# A helical minibinder against a MoaD/ThiS family protein

The target was a MoaD/ThiS family protein from Natrarchaeobius.

Target sequence: MTVEIRVFGPFRDVVGRKHVTWPVTRGMTVDDLLTELVERHPAVEHYLYDDDELVHRIAITKNKAHIGQLEGVDTVIEDGDTIRIAPPVSGGGSADYQPTEFGR

Starting binder: PIEEEIREFLVWLRKLAEVRRMYAEAPPGSEEAEDLREIIDIYILKLRYKLEKIERALEEEAQ

Backbone model:
Amino acid sequence: MTVEIRVFGPFRDVVGRKHVTWPVTRGMTVDDLLTELVERHPAVEHYLYDDDELVHRIAITKNKAHIGQLEGVDTVIEDGDTIRIAPPVSGGGSADYQPTEFGR
Amino acid sequence: PIEEEIREFLVWLRKLAEVRRMYAEAPPGSEEAEDLREIIDIYILKLRYKLEKIERALEEEAQ
């Protein structure tokens, strides 16, 4: 069983390619997929996590739905799914991480 | 709380405006432009989810 992962911006730079076919096991969740991605590409952790939480910092979709419309990181991945992971972006012509804003 | 949901929506709306600007500046037909177009679609899906949360919070306040 496999899924297609599409990564953008700094995720693409770390992974080395936009489109990755990834093996999955029955019952595997988005959270499990992200854990495996970090194991294979440790630099990805910096872009996935900070003090807030994964979903605050990036956008993840399964097929045509944002995972928040599903079960969030507990969303189960199935054979043939497409998972897209997009970073926050800032100006400058590429999808770079934006600096943290001052608190209020 | 509805105020926090509105704040998060505004944050992501600004991100959409920025990625749209980057797309407009990217060379037409380039790989960069294609990536930015997909990111726009992803951000729109996140914004729709956030808006639905705001709508539900407002409905709960009317109860």

All structures and binding outcomes described here were computed, not measured.

## Mutant 1

With isoleucine in place of Val19, in the binder's first helix, predicted binding looked neither better nor worse than that of the starting design, which remained the running best. Both side chains rested against the target's Val89, so the extra carbon found no new partner.

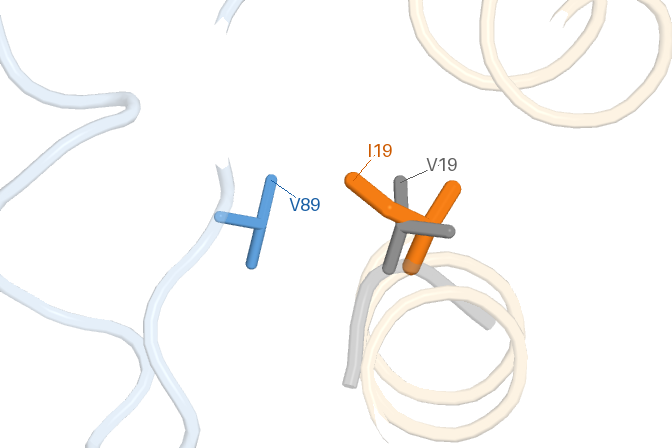
Isoleucine in place of Val19 beside the target's Val89, with the old side chain gray, the new one orange and target residues blue. These views use one predicted model apiece and draw its polar contacts as dashes; the discussion ignores those that don't recur across predictions.

## Mutant 2

This mutant had arginine in place of both Glu8 and Lys46, and glycine in place of Glu52. The predicted verdict was that binding worsened. Position 8 had no steady partner either way, and Glu52 had only grazed the target's Gln69. Arg46, in the second helix, still hydrogen-bonded to the target's backbone but lost the lysine's packing against Ala59. Any of the changes could have contributed.

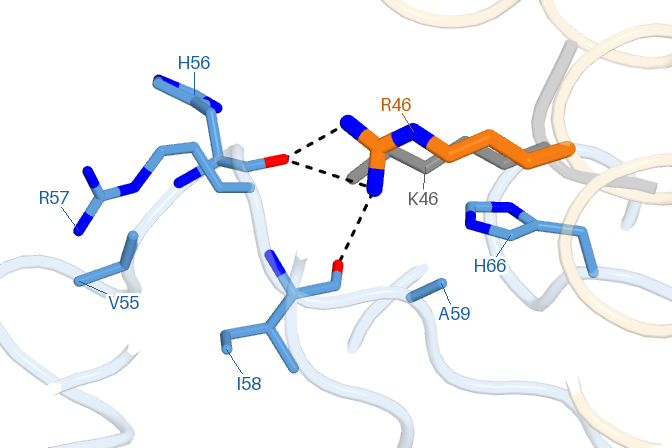
Arginine in place of Lys46, with the target's Val55, His56, Ile58, Ala59 and His66.

## Mutant 3

Arginine in place of Lys46, now alone, was scored as a loss in predicted affinity. Lysine had hydrogen-bonded to the backbone of the target's Val55 and Ile58 while lying against Ala59 and His66. Arginine traded Val55 for His56 and left Ala59, and the binder's Trp12 and Ile39 lost packing on the target's Ile58 and Ala86, respectively. The charge was unchanged, so the broader guanidinium group probably fitted less well.

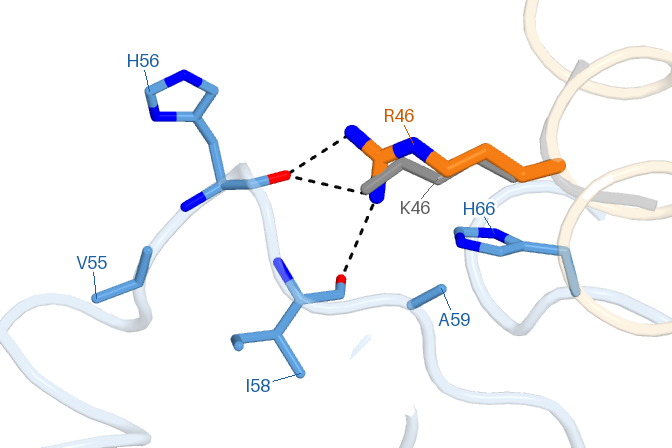
Arginine in place of Lys46 near the target's Val55, His56, Ile58 and Ala59.

## Mutant 4

The mutant with arginine in place of Glu32, in the second helix, was predicted to be a stronger binder than the running best. Glutamate had made no steady contact, whereas arginine formed a salt bridge with Glu101 in the target's tail, which the binder's Met22 now also touched. Reversing the charge plausibly made this surface more welcoming to that acidic residue. The change was carried forward.

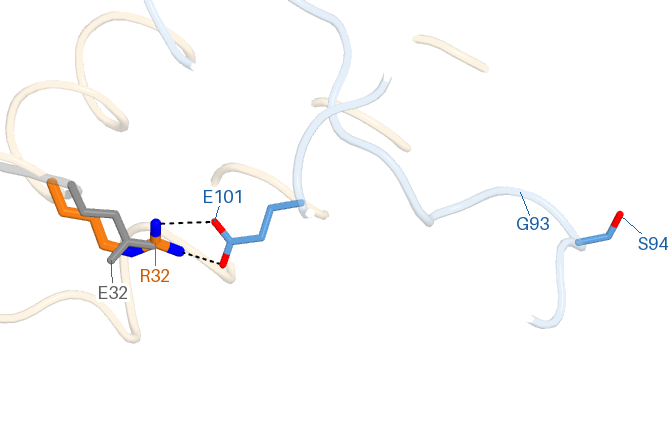
Arginine in place of Glu32, with the target's Gly93, Ser94 and Glu101.

## Mutant 5

Alanine in place of Glu25, valine in place of Ile42 and serine in place of Tyr49 gave computed binding indistinguishable from the running best, and were not kept. Position 25 had no steady contact. Val42 lost the target's Phe8 but still lay on Ala59, Thr61, Arg84 and Ala86. Ser49 retained the tyrosine's partners, His66, Gly68 and Gln69, and added a hydrogen bond to the Gln69 backbone. Small losses and gains may have cancelled.

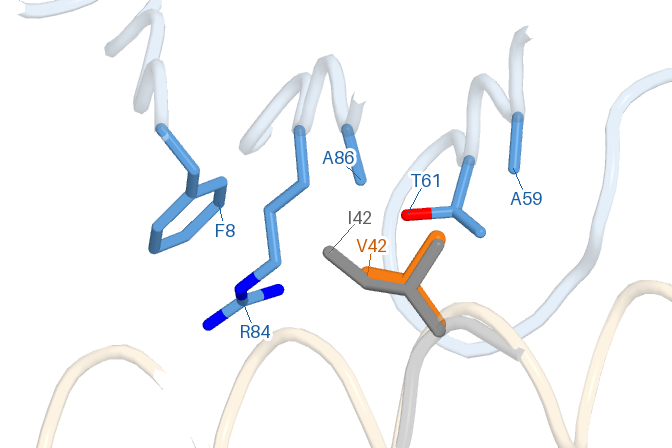
Valine in place of Ile42, with the target's Phe8, Ala59, Thr61, Arg84 and Ala86.

## Mutant 6

With isoleucine in place of Leu36, lysine in place of Glu38 and serine in place of Tyr49, the design looked like a far worse binder in prediction. No reliable bound arrangement emerged. Glu38 had formed salt bridges with the target's Arg6 and Lys18, so lysine would have faced like charges. That repulsion was the likeliest cause, since Leu36 had been marginal and Ser49 tolerated in mutant 5, but it was not tested alone.

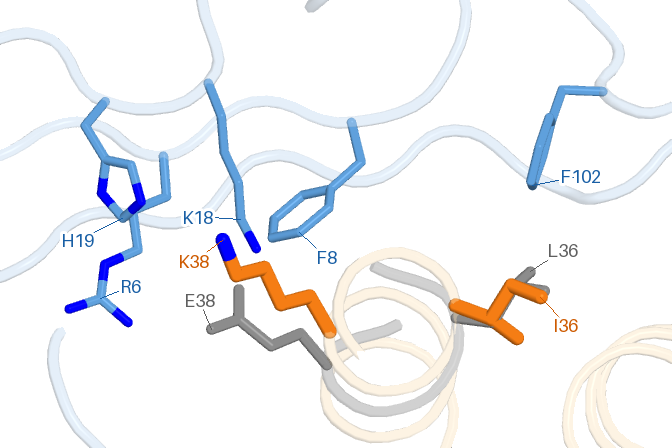
Lysine in place of Glu38 and isoleucine in place of Leu36, laid onto the earlier design's pose near the target's Arg6, Phe8, Lys18 and Phe102.

## Mutant 7

For glutamine in place of the binder's Glu18, the verdict was steady predicted binding, and the running best stood. Both residues packed against the target's Val89, a nonpolar contact that apparently had no need of the charge.

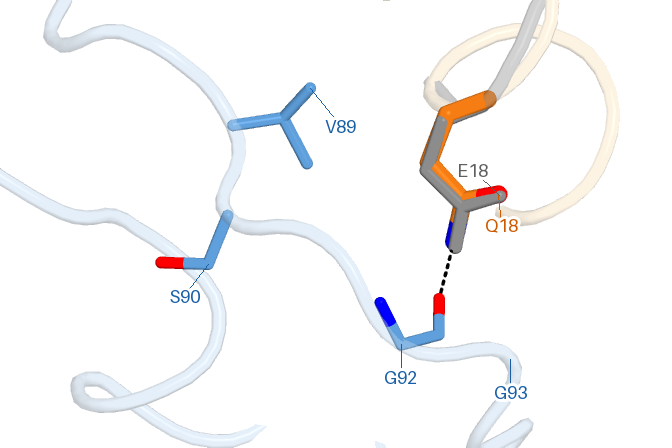
Glutamine in place of Glu18, with the target's Val89, Ser90, Gly92 and Gly93.

## Mutant 8

Arginine in place of both Glu34 and Leu36, with valine in place of Ile39, registered a loss in computed affinity. Arg34 had no steady partner, and Arg36 merely brushed the target's tail. Val39 kept the target's Phe8 but exchanged Phe102 for Tyr97, while the binder's Met22 lost Glu101 and Phe102. Disturbed packing against the tail may explain the decline, though no single change could be blamed.

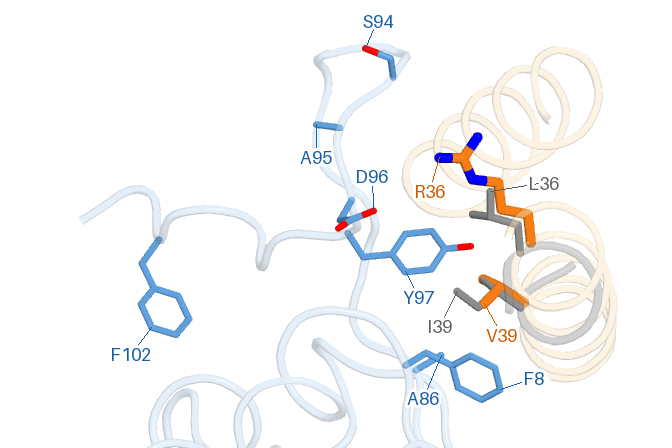
Valine in place of Ile39 and arginine in place of Leu36, with the target's Phe8, Tyr97 and Phe102.

## Mutant 9

The mutant with isoleucine in place of Val19, lysine in place of Ile39 and glutamate in place of Arg48 was predicted to be far weaker than the running best. The model could not place it with confidence. Ile19 had been neutral earlier, and Arg48 had scarcely reached the target's Gln69. Suspicion therefore fell on Lys39, which would have brought a charge against the target's Phe8 and Phe102.

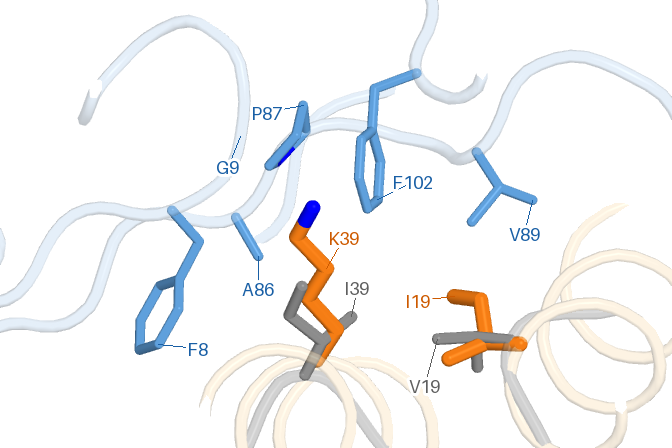
Lysine in place of Ile39 and isoleucine in place of Val19, laid onto the earlier design's pose near the target's Phe8, Val89 and Phe102.

## Mutant 10

Set against the running best, tyrosine in place of Glu31 gave inferior predicted binding. The glutamate, in the second helix, had lain against the target's Arg12 and formed a salt bridge with it. Tyrosine held no steady contact, suggesting that this position needed an acid.

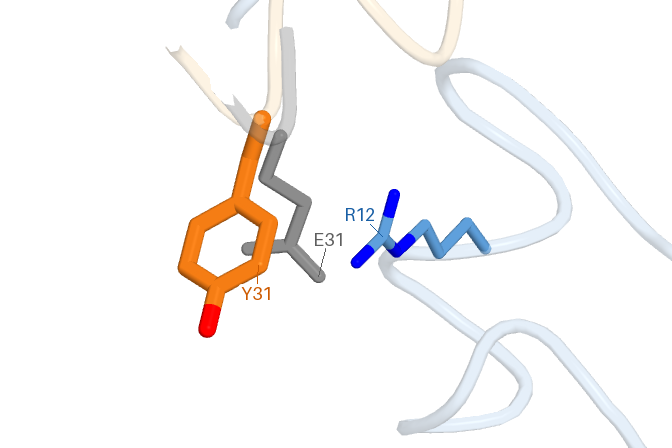
Tyrosine in place of Glu31, with the target's Arg12.

## Mutant 11

With aspartate in place of Glu34, tryptophan in place of Glu38 and alanine in place of Leu45, modelled binding looked far worse. Position 34 had been peripheral. Trp38 packed on the target's Phe8 and Arg84 but forfeited the salt bridges to Arg6 and Lys18, while Ala45 touched His66 instead of Thr61 and Lys64. The lost charge pairing probably mattered, although its share could not be separated.

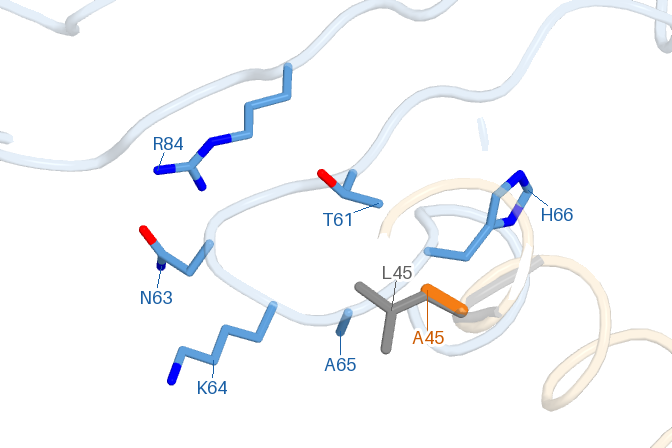
Alanine in place of Leu45, with the target's Thr61, Lys64 and His66.

## Mutant 12

For tyrosine in place of Ile39, asparagine in place of Leu45 and serine in place of Tyr49, the verdict was sharply worsened predicted binding. No dependable complex was obtained, leaving the new contacts unknown. Tyrosine may have been too bulky for the isoleucine's seat against the target's Phe8 and Phe102, though the other changes could also have contributed.

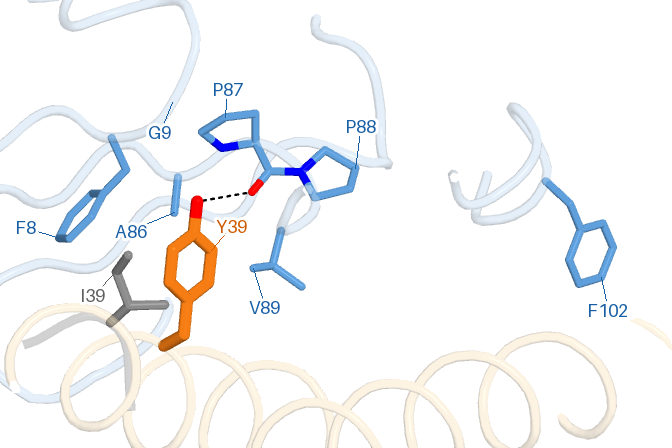
Tyrosine in place of Ile39, with the target's Phe8, Ala86, Val89 and Phe102.

## Mutant 13

Glutamate in place of Leu45 scored as no real change in predicted affinity and was not kept. The side chain left the target's Thr61, stayed against Lys64 and gained His66. This polar part of the target evidently did not require leucine.

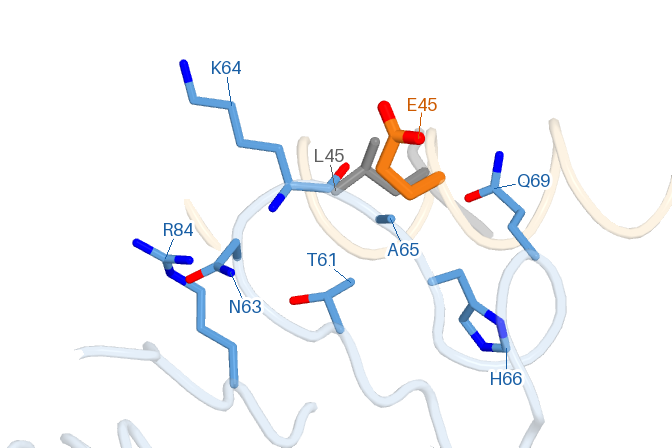
Glutamate in place of Leu45, with the target's Thr61, Lys64 and His66.

## Mutant 14

The mutant with phenylalanine in place of Lys46 was computed to be a weaker binder than the running best. The ring kept the target's His66 but lost Ala59 and could not hydrogen-bond to the backbone of His56 and Ile58. As with arginine, the binder's Trp12 also lost Ile58. The site seemed to favor lysine's combination of slender chain and hydrogen-bonding tip.

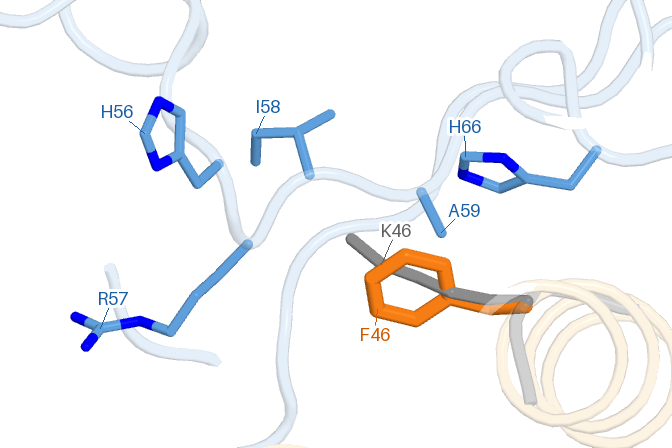
Phenylalanine in place of Lys46, with the target's His56, Ile58, Ala59 and His66.

## Mutant 15

Lysine in place of the binder's Glu18, methionine in place of Glu38 and proline in place of Tyr43 gave predicted binding far inferior to the running best. The binder's position on the target became uncertain. Methionine could not pair with the target's Arg6 and Lys18. Proline removed the tyrosine's hydrogen bonds to the backbone of Pro87 and Val89, and may have distorted the second helix. These effects could not be disentangled.

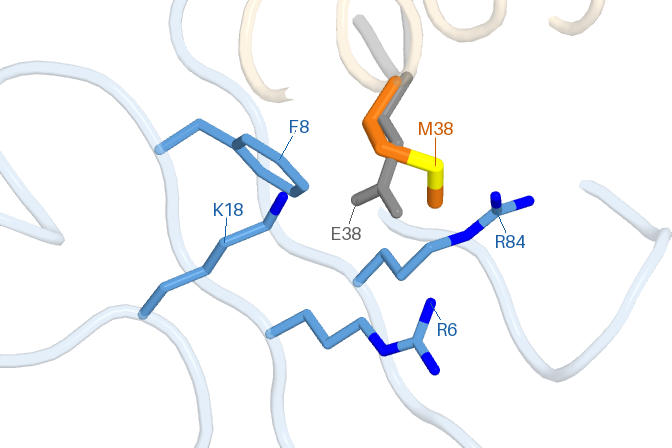
Methionine in place of Glu38, laid onto the earlier design's pose near the target's Arg6, Phe8, Lys18 and Arg84.

## Mutant 16

With threonine in place of Ile39 as its only change, the design looked like a far worse binder in prediction. The smaller, polar residue hardly reached the target's Phe8 and lost Phe102. The binder's Met22 and Arg32 also lost contacts with the tail. Ile39 thus appeared to be a hydrophobic anchor on which other contacts depended.

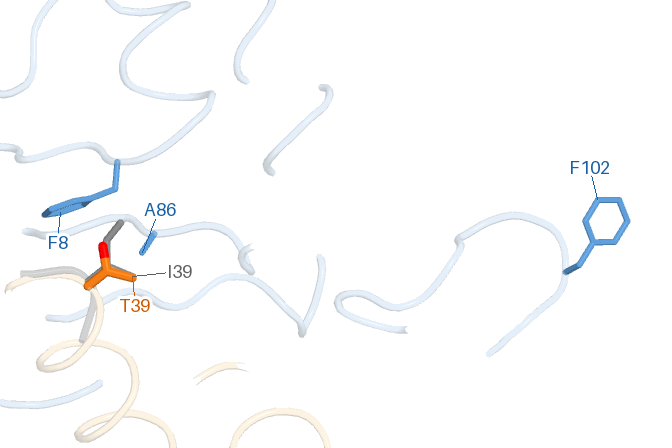
Threonine in place of Ile39, with the target's Phe8, Ala86 and Phe102.

## Mutant 17

For tyrosine in place of Lys15, alanine in place of Glu25 and aspartate in place of Glu31, the verdict was improved predicted binding. Tyr15, in the first helix, packed on the target's Pro88 and Val89 as lysine had, but without its backbone hydrogen bond. Asp31 preserved the salt bridge to the target's Arg12, and Ala25 made no steady contact.

Elsewhere, the binder's Trp12 and Leu36 gained packing on the target's Ala59 and Phe102, respectively, while Arg32 lost its salt bridge and Tyr43 its hydrogen bond to Val89. An aromatic ring may have suited the proline and valine, but the contacts did not clearly explain the gain or single out a change. All three were carried forward.

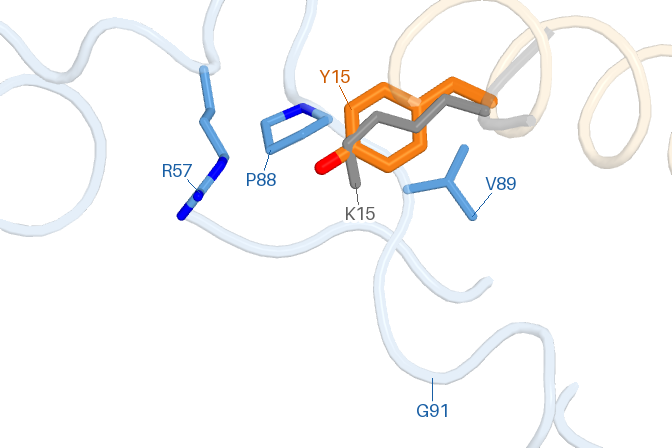
Tyrosine in place of Lys15, with the target's Arg57, Pro88, Val89 and Gly91.

## Mutant 18

Phenylalanine in place of Tyr15, threonine in place of Ile39 and tyrosine in place of Leu45 scored as a large loss in predicted affinity. Phe15 and Tyr45 kept their predecessors' partners. Thr39 hydrogen-bonded to the target's Tyr97 but abandoned Phe8 and Phe102, and the binder's Met22 and Leu36 also lost Phe102. Given mutant 16, threonine was the probable cause.

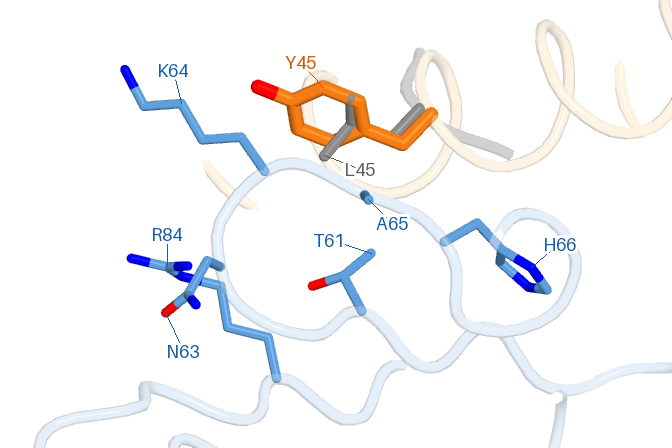
Tyrosine in place of Leu45, with the target's Thr61, Lys64 and His66.

## The best design and the target's preferences

Mutant 17 was the best overall, combining Tyr15, Ala25, Asp31 and Arg32. It was predicted to bind far better than the starting design, with a confidently modelled interface.

Final binder: PIEEEIREFLVWLRYLAEVRRMYAAAPPGSDRAEDLREIIDIYILKLRYKLEKIERALEEEAQ

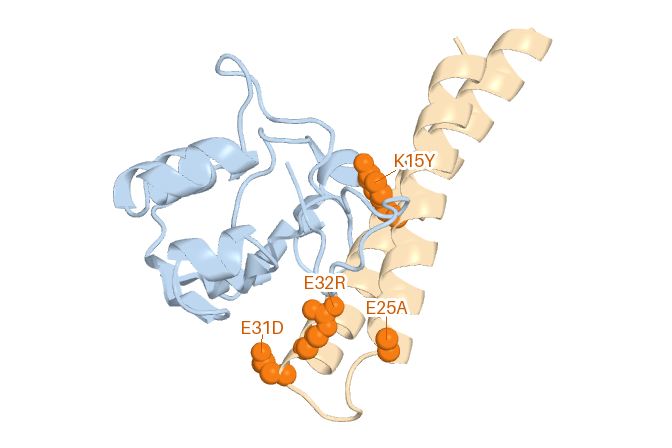
The final complex, with the target pale blue, the binder pale orange and side chains that differ from the start as orange spheres.

The predictions favored a hydrophobic center built on the binder's Ile39, against the target's Phe8 and Phe102, with Ile42 alongside on the target's strands. Every mutant that replaced Ile39 fared worse, although only threonine was tested alone. Beside this center, they favored acids at binder positions 31 and 38, facing the target's Arg12, Arg6 and Lys18; the evidence for position 38 came only from combined changes. The binder's Asp35, never varied, also paired with this basic patch.

Lysine was preferred at binder position 46, where it reached the target's backbone. Arginine beat glutamate at position 32, although its salt bridge did not persist. The binder's Trp12 covered the target's Arg57 to Ala59, and Tyr15 and Tyr43 met the Pro87 to Val89 loop, but their individual worth was not established. Binder positions 18, 19, 45 and 49 tolerated some substitution.

The predictions argued chiefly against shrinking or adding polarity at position 39, removing the acids that faced the basic patch, and putting bulkier groups in place of Lys46.